# Substitutions in a minibinder against ACR

The target was ACR from Methanobrevibacter.

Target sequence: MKIIYADTFFKRLIGLMGKKDFNHILLFANLRDSSIHTMFMRFEIDVYFIDENKRVFDKASLKPWRFYKAKKQAKYVLETKKGVLKIKIGDYLDFI

Starting binder: SKEREKIKEELIAALMIEAAANMSAYLKNGEREKAIQTIIEFLERLIKVLEKYGEKEDAKKQIKNARKLKKRVENGDEKLIDLIIKIFGNL

Predicted starting complex, target first:
């Protein structure tokens, strides 16, 4: 399982746009706003919103071309193809 | 081809950056309706890029979704419009 960090402007801008990889995890850190989109996605994704303690406080499954705002500001946002990870609200993600 | 896909991605990124800048300027001046029209124009130009550079089957799906989004914006879906404004404001 590979984690891709959205550490460049284009990675932050494009996200998973046009990708078809089943094992990729995209990790965003320190977004200005915990609003995300799935424009240009080819598949449904699972999105996890994570606080400074690496605890998941919100999650959603989003079809392509959807918009979502987290319940509060997230330190990290993790995006995967739907069903790749079995993470629930309250879990701590030590591997990020 | 690989070259077409790269051109498509670069054009889409440019369209998003331009829309973000225009929307920011309009919103600073209190011109919400012009910011909304910027979203519509972005979607129209995106559809043209997808038609020209997109892979046929993927492009059909993306264009269908872009048209649905455009229709919702034109119909005044304020919750959706606010979310789109926030997304572009993060660029």
């Amino acid at each position: 399982m590979k984690i891709i960090y959205a550490d460049t402007f284009f990675k932050r801008l494009i996200g998973l746009m046009g990708k078809k990889d089943f094992n990729h995890i995209l990790l965003f850190a320190n977004l200005r706003d915990s609003s995300i989109h799935t424009m240009f996605m080819r598949f449904e994704i699972d999105v996890y919103f994570i606080d400074e303690n690496k605890r998941v406080f919100d999650k959603a499954s989003l079809k392509p071309w959807r918009f979502y705002k987290a319940k509060k500001q997230a330190k990290y946002v993790l995006e995967t193809k739907k069903g790749v990870l079995k993470i629930k609200i309250g879990d701590y993600l030590d591997f990020i | 081809s690989k070259e077409r896909e790269k051109i498509k991605e670069e054009l889409i990124a440019a369209l998003m950056i331009e829309a973000a800048a225009n929307m920011s300027a309009y919103l600073k001046n209190g011109e919400r309706e012009k910011a909304i029209q910027t979203i519509i124009e972005f979607l129209e130009r995106l559809i043209k890029v997808l038609e020209k550079y997109g892979e046929k089957e993927d492009a059909k799906k993306q264009i269908k979704n872009a048209r649905k989004l455009k229709k919702r914006v034109e119909n005044g879906d304020e919750k959706l419009i606010d979310l789109i404004i926030k997304i572009f404001g993060n660029l």

All structures, and every gain, loss or lack of change described here, were computed rather than measured.

## D to E at position 58

Lengthening this acidic side chain on binder helix 3 gave a predicted loss. D58 had formed a salt bridge with target R42. Glutamate kept the charge, but the variant could not be placed reliably, leaving the cause unclear.

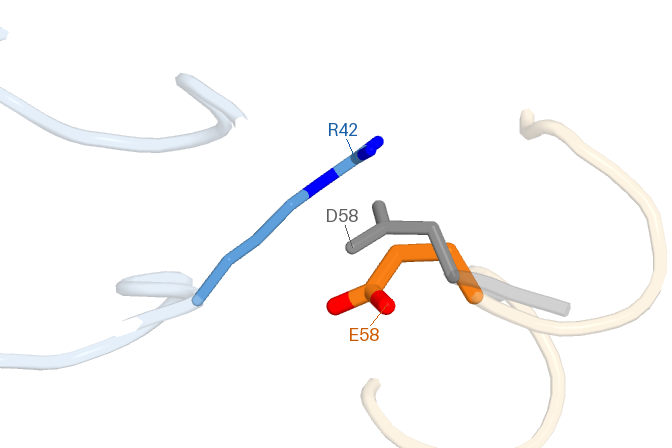
D to E at position 58 near target R42, with the old side chain gray, the new one orange and target residues blue. The close-ups each come from a single predicted structure, whose polar contacts are dashed; the text follows the consensus of the predictions, so the two can differ.

## F to V at position 42

With valine here in binder helix 2, the modelled interface improved greatly, and this became the baseline. Neither side chain touched the target consistently, so the effect was probably indirect, perhaps through repacking of the helices. Binder A13 gained target I14, binder M16 moved from target L13 to M17, and the backbone partner of binder Q62 switched from target F40 to M41.

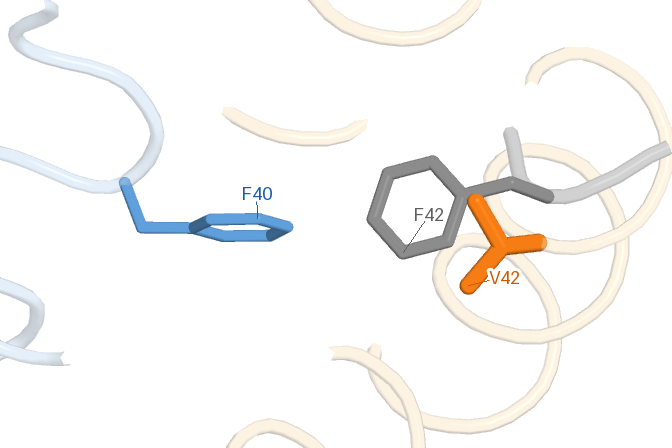
F to V at position 42, with target F40.

## L to M at position 83

Methionine in binder helix 4 scored below the baseline. Leucine had rested against target F67 and K69, whereas methionine kept only F67, and binder I87 lost target I36. Thinner packing along these strands may explain the drop.

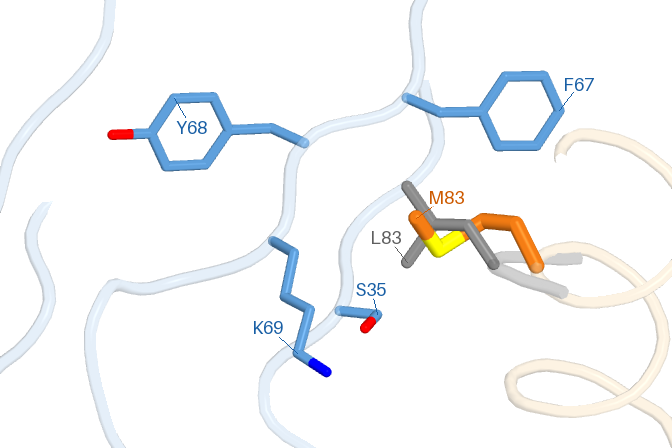
L to M at position 83, with target S35, F67, Y68 and K69.

## Q to L at position 62

Computed binding went down sharply with leucine. Binder Q62 had lain against target F40 while hydrogen bonding to W65 and the M41 backbone. Leucine's branched side chain can form neither bond, and no convincing complex emerged; either shape or polarity could have been responsible.

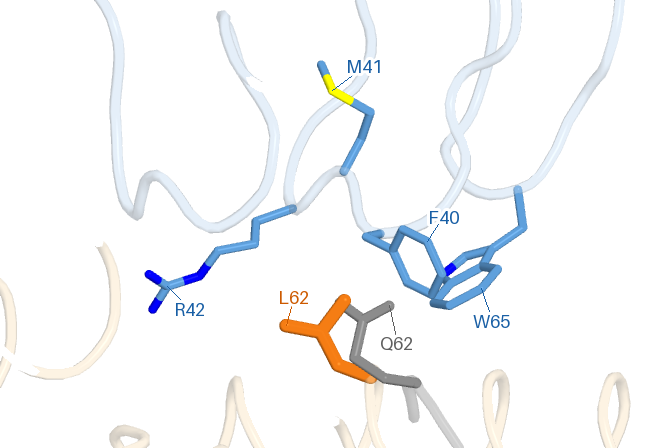
Q to L at position 62, with target F40, M41, R42 and W65.

## E to W at position 55, Q to F at 62, N to W at 90

These three aromatics brought a large predicted loss and left the binding mode uncertain. They removed binder E55's salt bridge to target R42 and Q62's hydrogen bonds, and added bulk where binder N90 had met target R32 and D33. Their effects could not be separated.

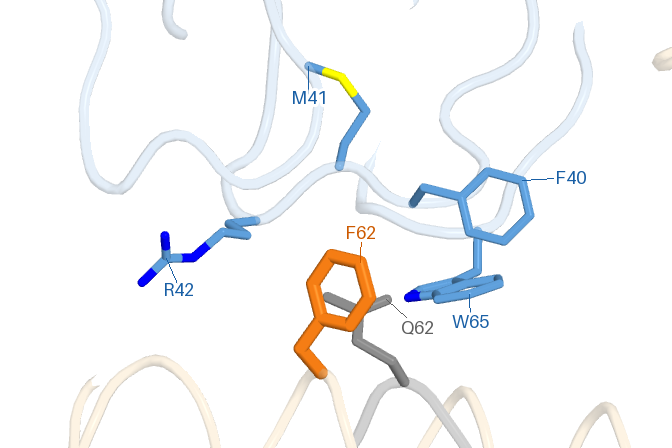
Q to F at position 62, with target F40, M41, R42 and W65.

## A to I at position 21, I to F at 39, L to M at 83

This variant scored far above the baseline and replaced it. Binder I21 reached target F10 and binder F39 reached target M39, where the smaller residues had made no lasting contact. Binder M83 now spanned target S35, F67, Y68 and K69. Broader hydrophobic coverage plausibly helped, though no substitution can be credited individually, and M83 alone had been unfavorable.

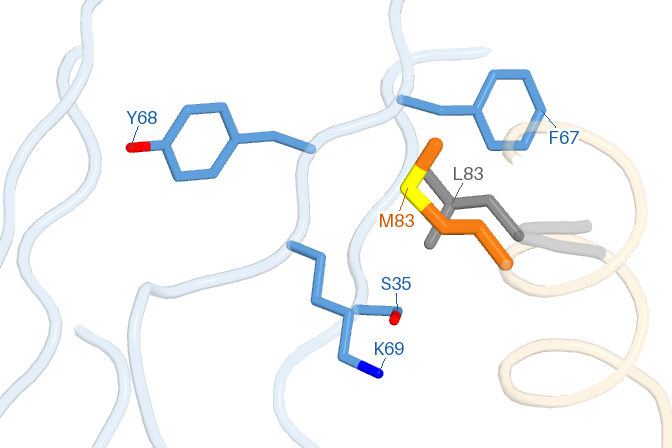
L to M at position 83, with target S35, F67, Y68 and K69.

## L to D at position 46, A to M at 66

The modelled interface deteriorated severely with this pair, and no dependable placement remained. Binder L46 had touched target F40, and binder A66 target W65. Aspartate probably put a charge in nonpolar surroundings, while methionine may have crowded the tryptophan.

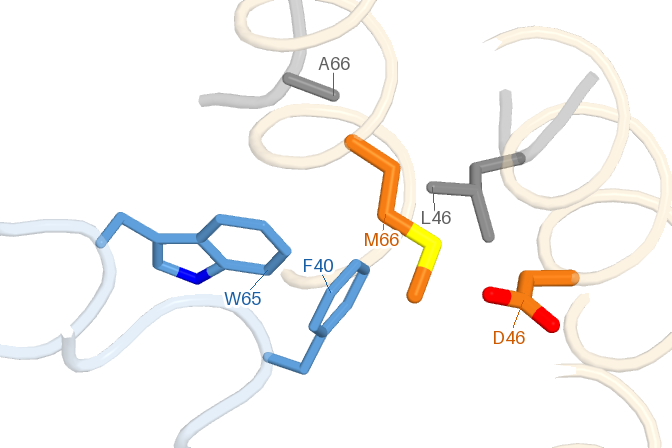
L to D at position 46 and A to M at 66, with target F40 and W65.

## Q to W at position 62, A to W at 66, F to W at 88

Three tryptophans sent computed binding far down. All found partners: binder W62 met target F40, R42 and W65, binder W66 stayed on target W65, and binder W88 added target M17 and H37. However, the glutamine's hydrogen bonds vanished, and binder A20 and I21 left target F9 and F10. The bulk may have shifted the binder's seating.

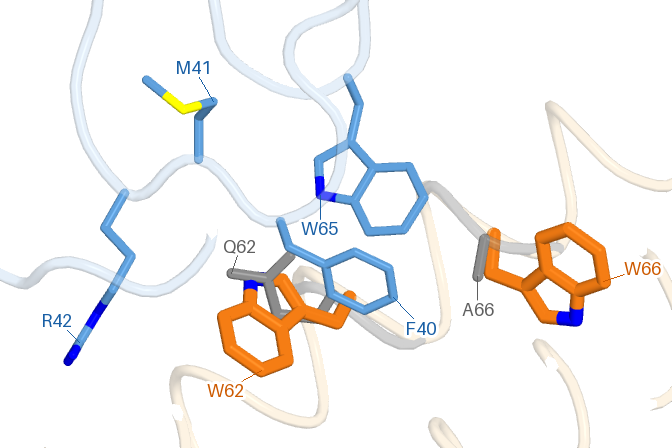
Q to W at position 62 and A to W at 66, with target F40, M41, R42 and W65.

## A to Y at position 20, M to L at 83, L to M at 91

This combination scored far below the baseline. Binder Y20 still touched target F9, but L83 lacked target S35, and M91 traded target F9 and F10 for L13. Binder I21 also lost target F10, and F88 lost target L13 and M39, suggesting disturbed packing around the target helix.

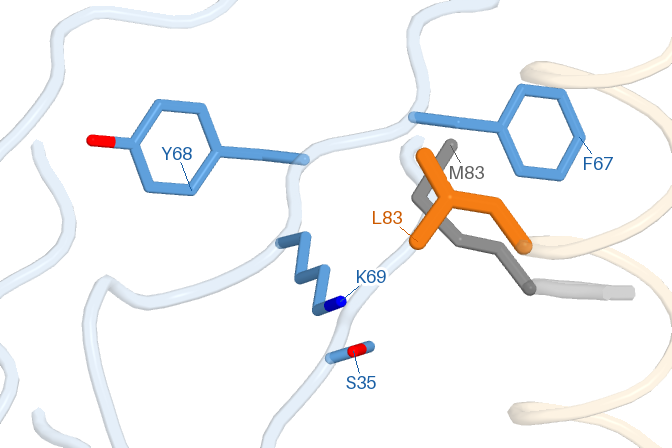
M to L at position 83, with target S35, F67, Y68 and K69.

## E to N at position 9, L to A at 46

Two smaller side chains produced a predicted gain and were carried forward. Binder N9 settled against target G18, which glutamate had only grazed, and A46 retained target F40. Binder M16 added target L13 and F40, and binder L43 reached target W65. Trimming may have allowed a closer fit, although neither substitution was tested alone.

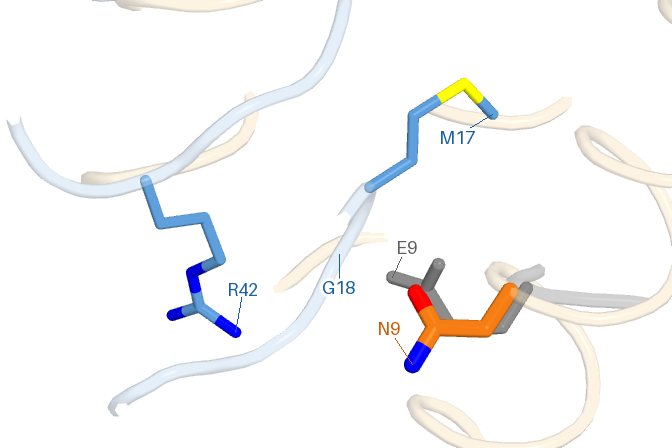
E to N at position 9, with target M17, G18 and R42.

## N to E at position 9, I to A at 17, N to H at 65

Here the modelled interface deteriorated. The substituted residues kept their respective target partners, G18, F10 and W65, so those contacts explained little. Elsewhere, binder M16 lost target L13 and binder L43 lost target W65.

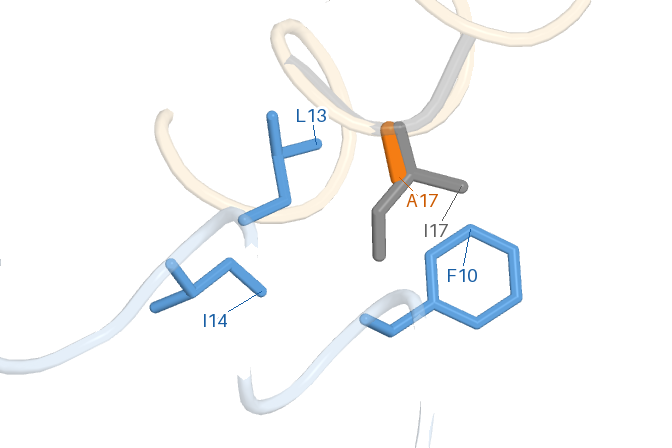
I to A at position 17, with target F10, L13 and I14.

## L to F at position 50, Q to F at 62, N to L at 65

A large predicted loss followed these substitutions, with no trustworthy arrangement of the complex. Binder L50 had brushed target F40, N65 had leaned on target W65, and Q62 had engaged both. Extra hydrophobic bulk apparently made a poor replacement for that partly polar fit.

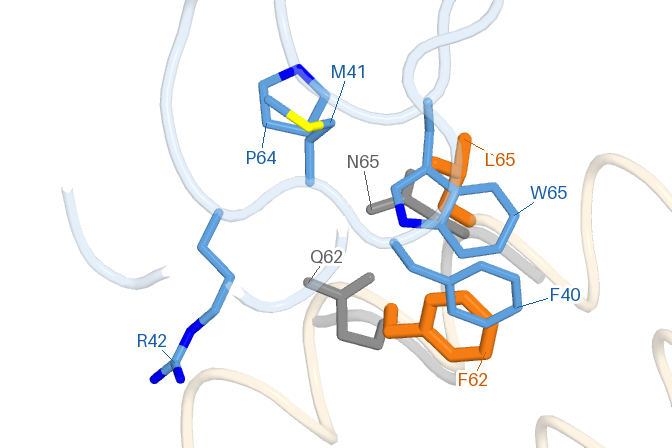
Q to F at position 62 and N to L at 65, laid onto the earlier design's pose, with target F40, M41, R42, P64 and W65.

## N to K at position 9, F to V at 88

Computed binding went down with this pair. Binder K9 still met target G18, but V88 lost the phenylalanine's contacts with target L13 and M39. Valine was probably too short to bridge them, though the lysine may also have contributed.

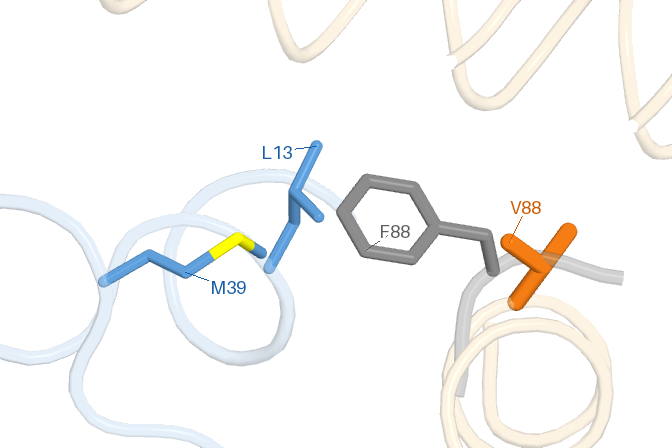
F to V at position 88, with target L13 and M39.

## Q to M at position 62

Methionine scored about level with the baseline and was not adopted. It gave up the glutamine's hydrogen bonds but lay against target F40, R42 and W65. Those bonds therefore seemed dispensable in this background, perhaps because a flexible, unbranched chain filled the same space.

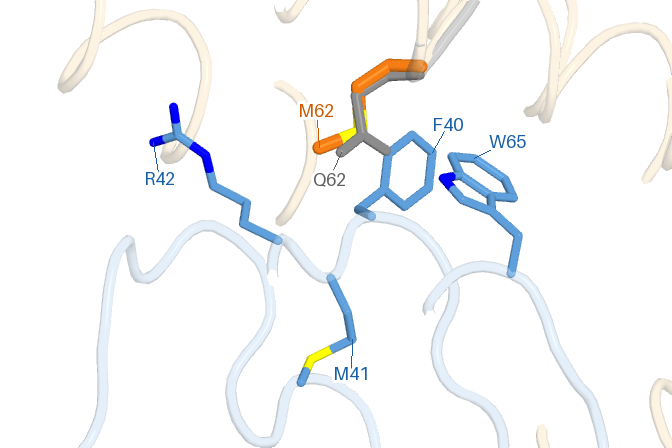
Q to M at position 62, with target F40, M41, R42 and W65.

## D to E at position 58, revisited

On this baseline, glutamate left computed binding essentially unchanged, and D58 stayed. Both acids formed the salt bridge with target R42, so the earlier loss apparently depended on the surrounding design.

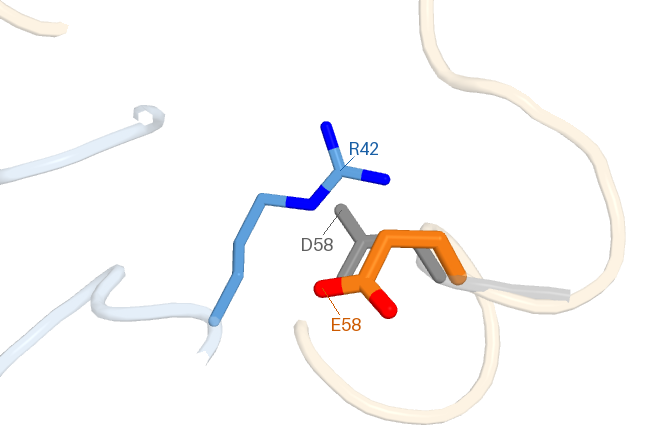
D to E at position 58, with target R42.

## N to I at position 65, I to L at 87, N to Y at 90

This variant scored below the baseline. Binder I65 kept target W65, L87 kept target S35, I36, H37 and F67, and Y90 preserved a backbone hydrogen bond to target R32. With small gains and losses elsewhere, the contacts offered no clear explanation.

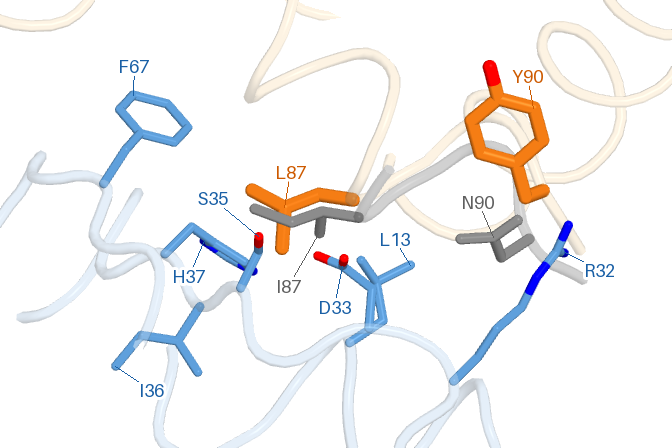
I to L at position 87 and N to Y at 90, with target L13, R32, D33, S35, I36, H37 and F67.

## Q to R at position 62, L to D at 69, L to Q at 91

The modelled interface deteriorated greatly, and the binder's position became uncertain. Binder L69 had covered target M39, W65 and F67, and L91 target F9 and F10. Polar replacements probably suited these surfaces poorly, and arginine may have been repelled by target R42.

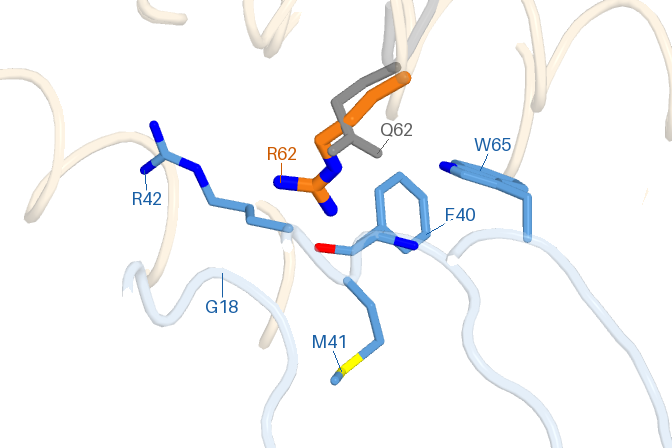
Q to R at position 62, laid onto the earlier design's pose, with target G18, F40, M41, R42 and W65.

## The resulting design and what ACR favored

The best design scored far above the start. It carried E to N at position 9, A to I at 21, I to F at 39, F to V at 42, L to A at 46 and L to M at 83.

Final binder: SKEREKIKNELIAALMIEAAINMSAYLKNGEREKAIQTFIEVLERAIKVLEKYGEKEDAKKQIKNARKLKKRVENGDEKLIDMIIKIFGNL

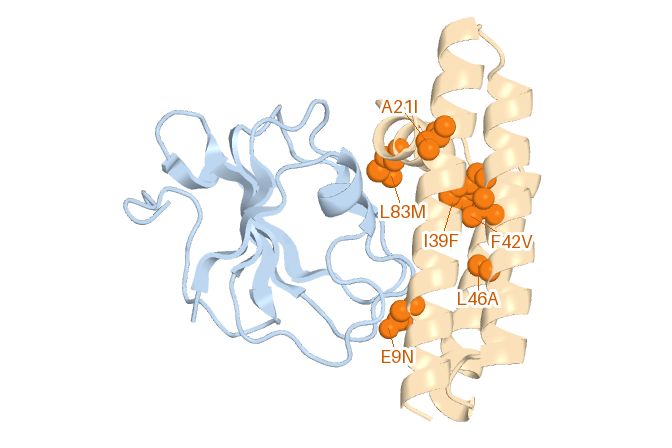
The final complex, with the target pale blue, the binder pale orange and side chains that differ from the start as orange spheres.

The predictions favored a broad hydrophobic face. Binder M16, I17, A20, I21, F88 and L91 covered the target helix from F9 to I14, binder F39 met target M39, and binder L69, M83 and I87 lay along the target strands around F67. Acidic residues at binder positions 5, 55 and 58 paired with target R42.

Near target F40 and W65, the models preferred modest side chains: glutamine or methionine at binder position 62, with alanine at 46 and 66 in the best combination. Valine was favored over phenylalanine at binder position 42, despite making no stable target contact.

The predictions disfavored leucine at binder position 62. They also went against aromatics or arginine there, aspartate at 46 or 69, and a short side chain at 88, although that evidence came only from combined substitutions.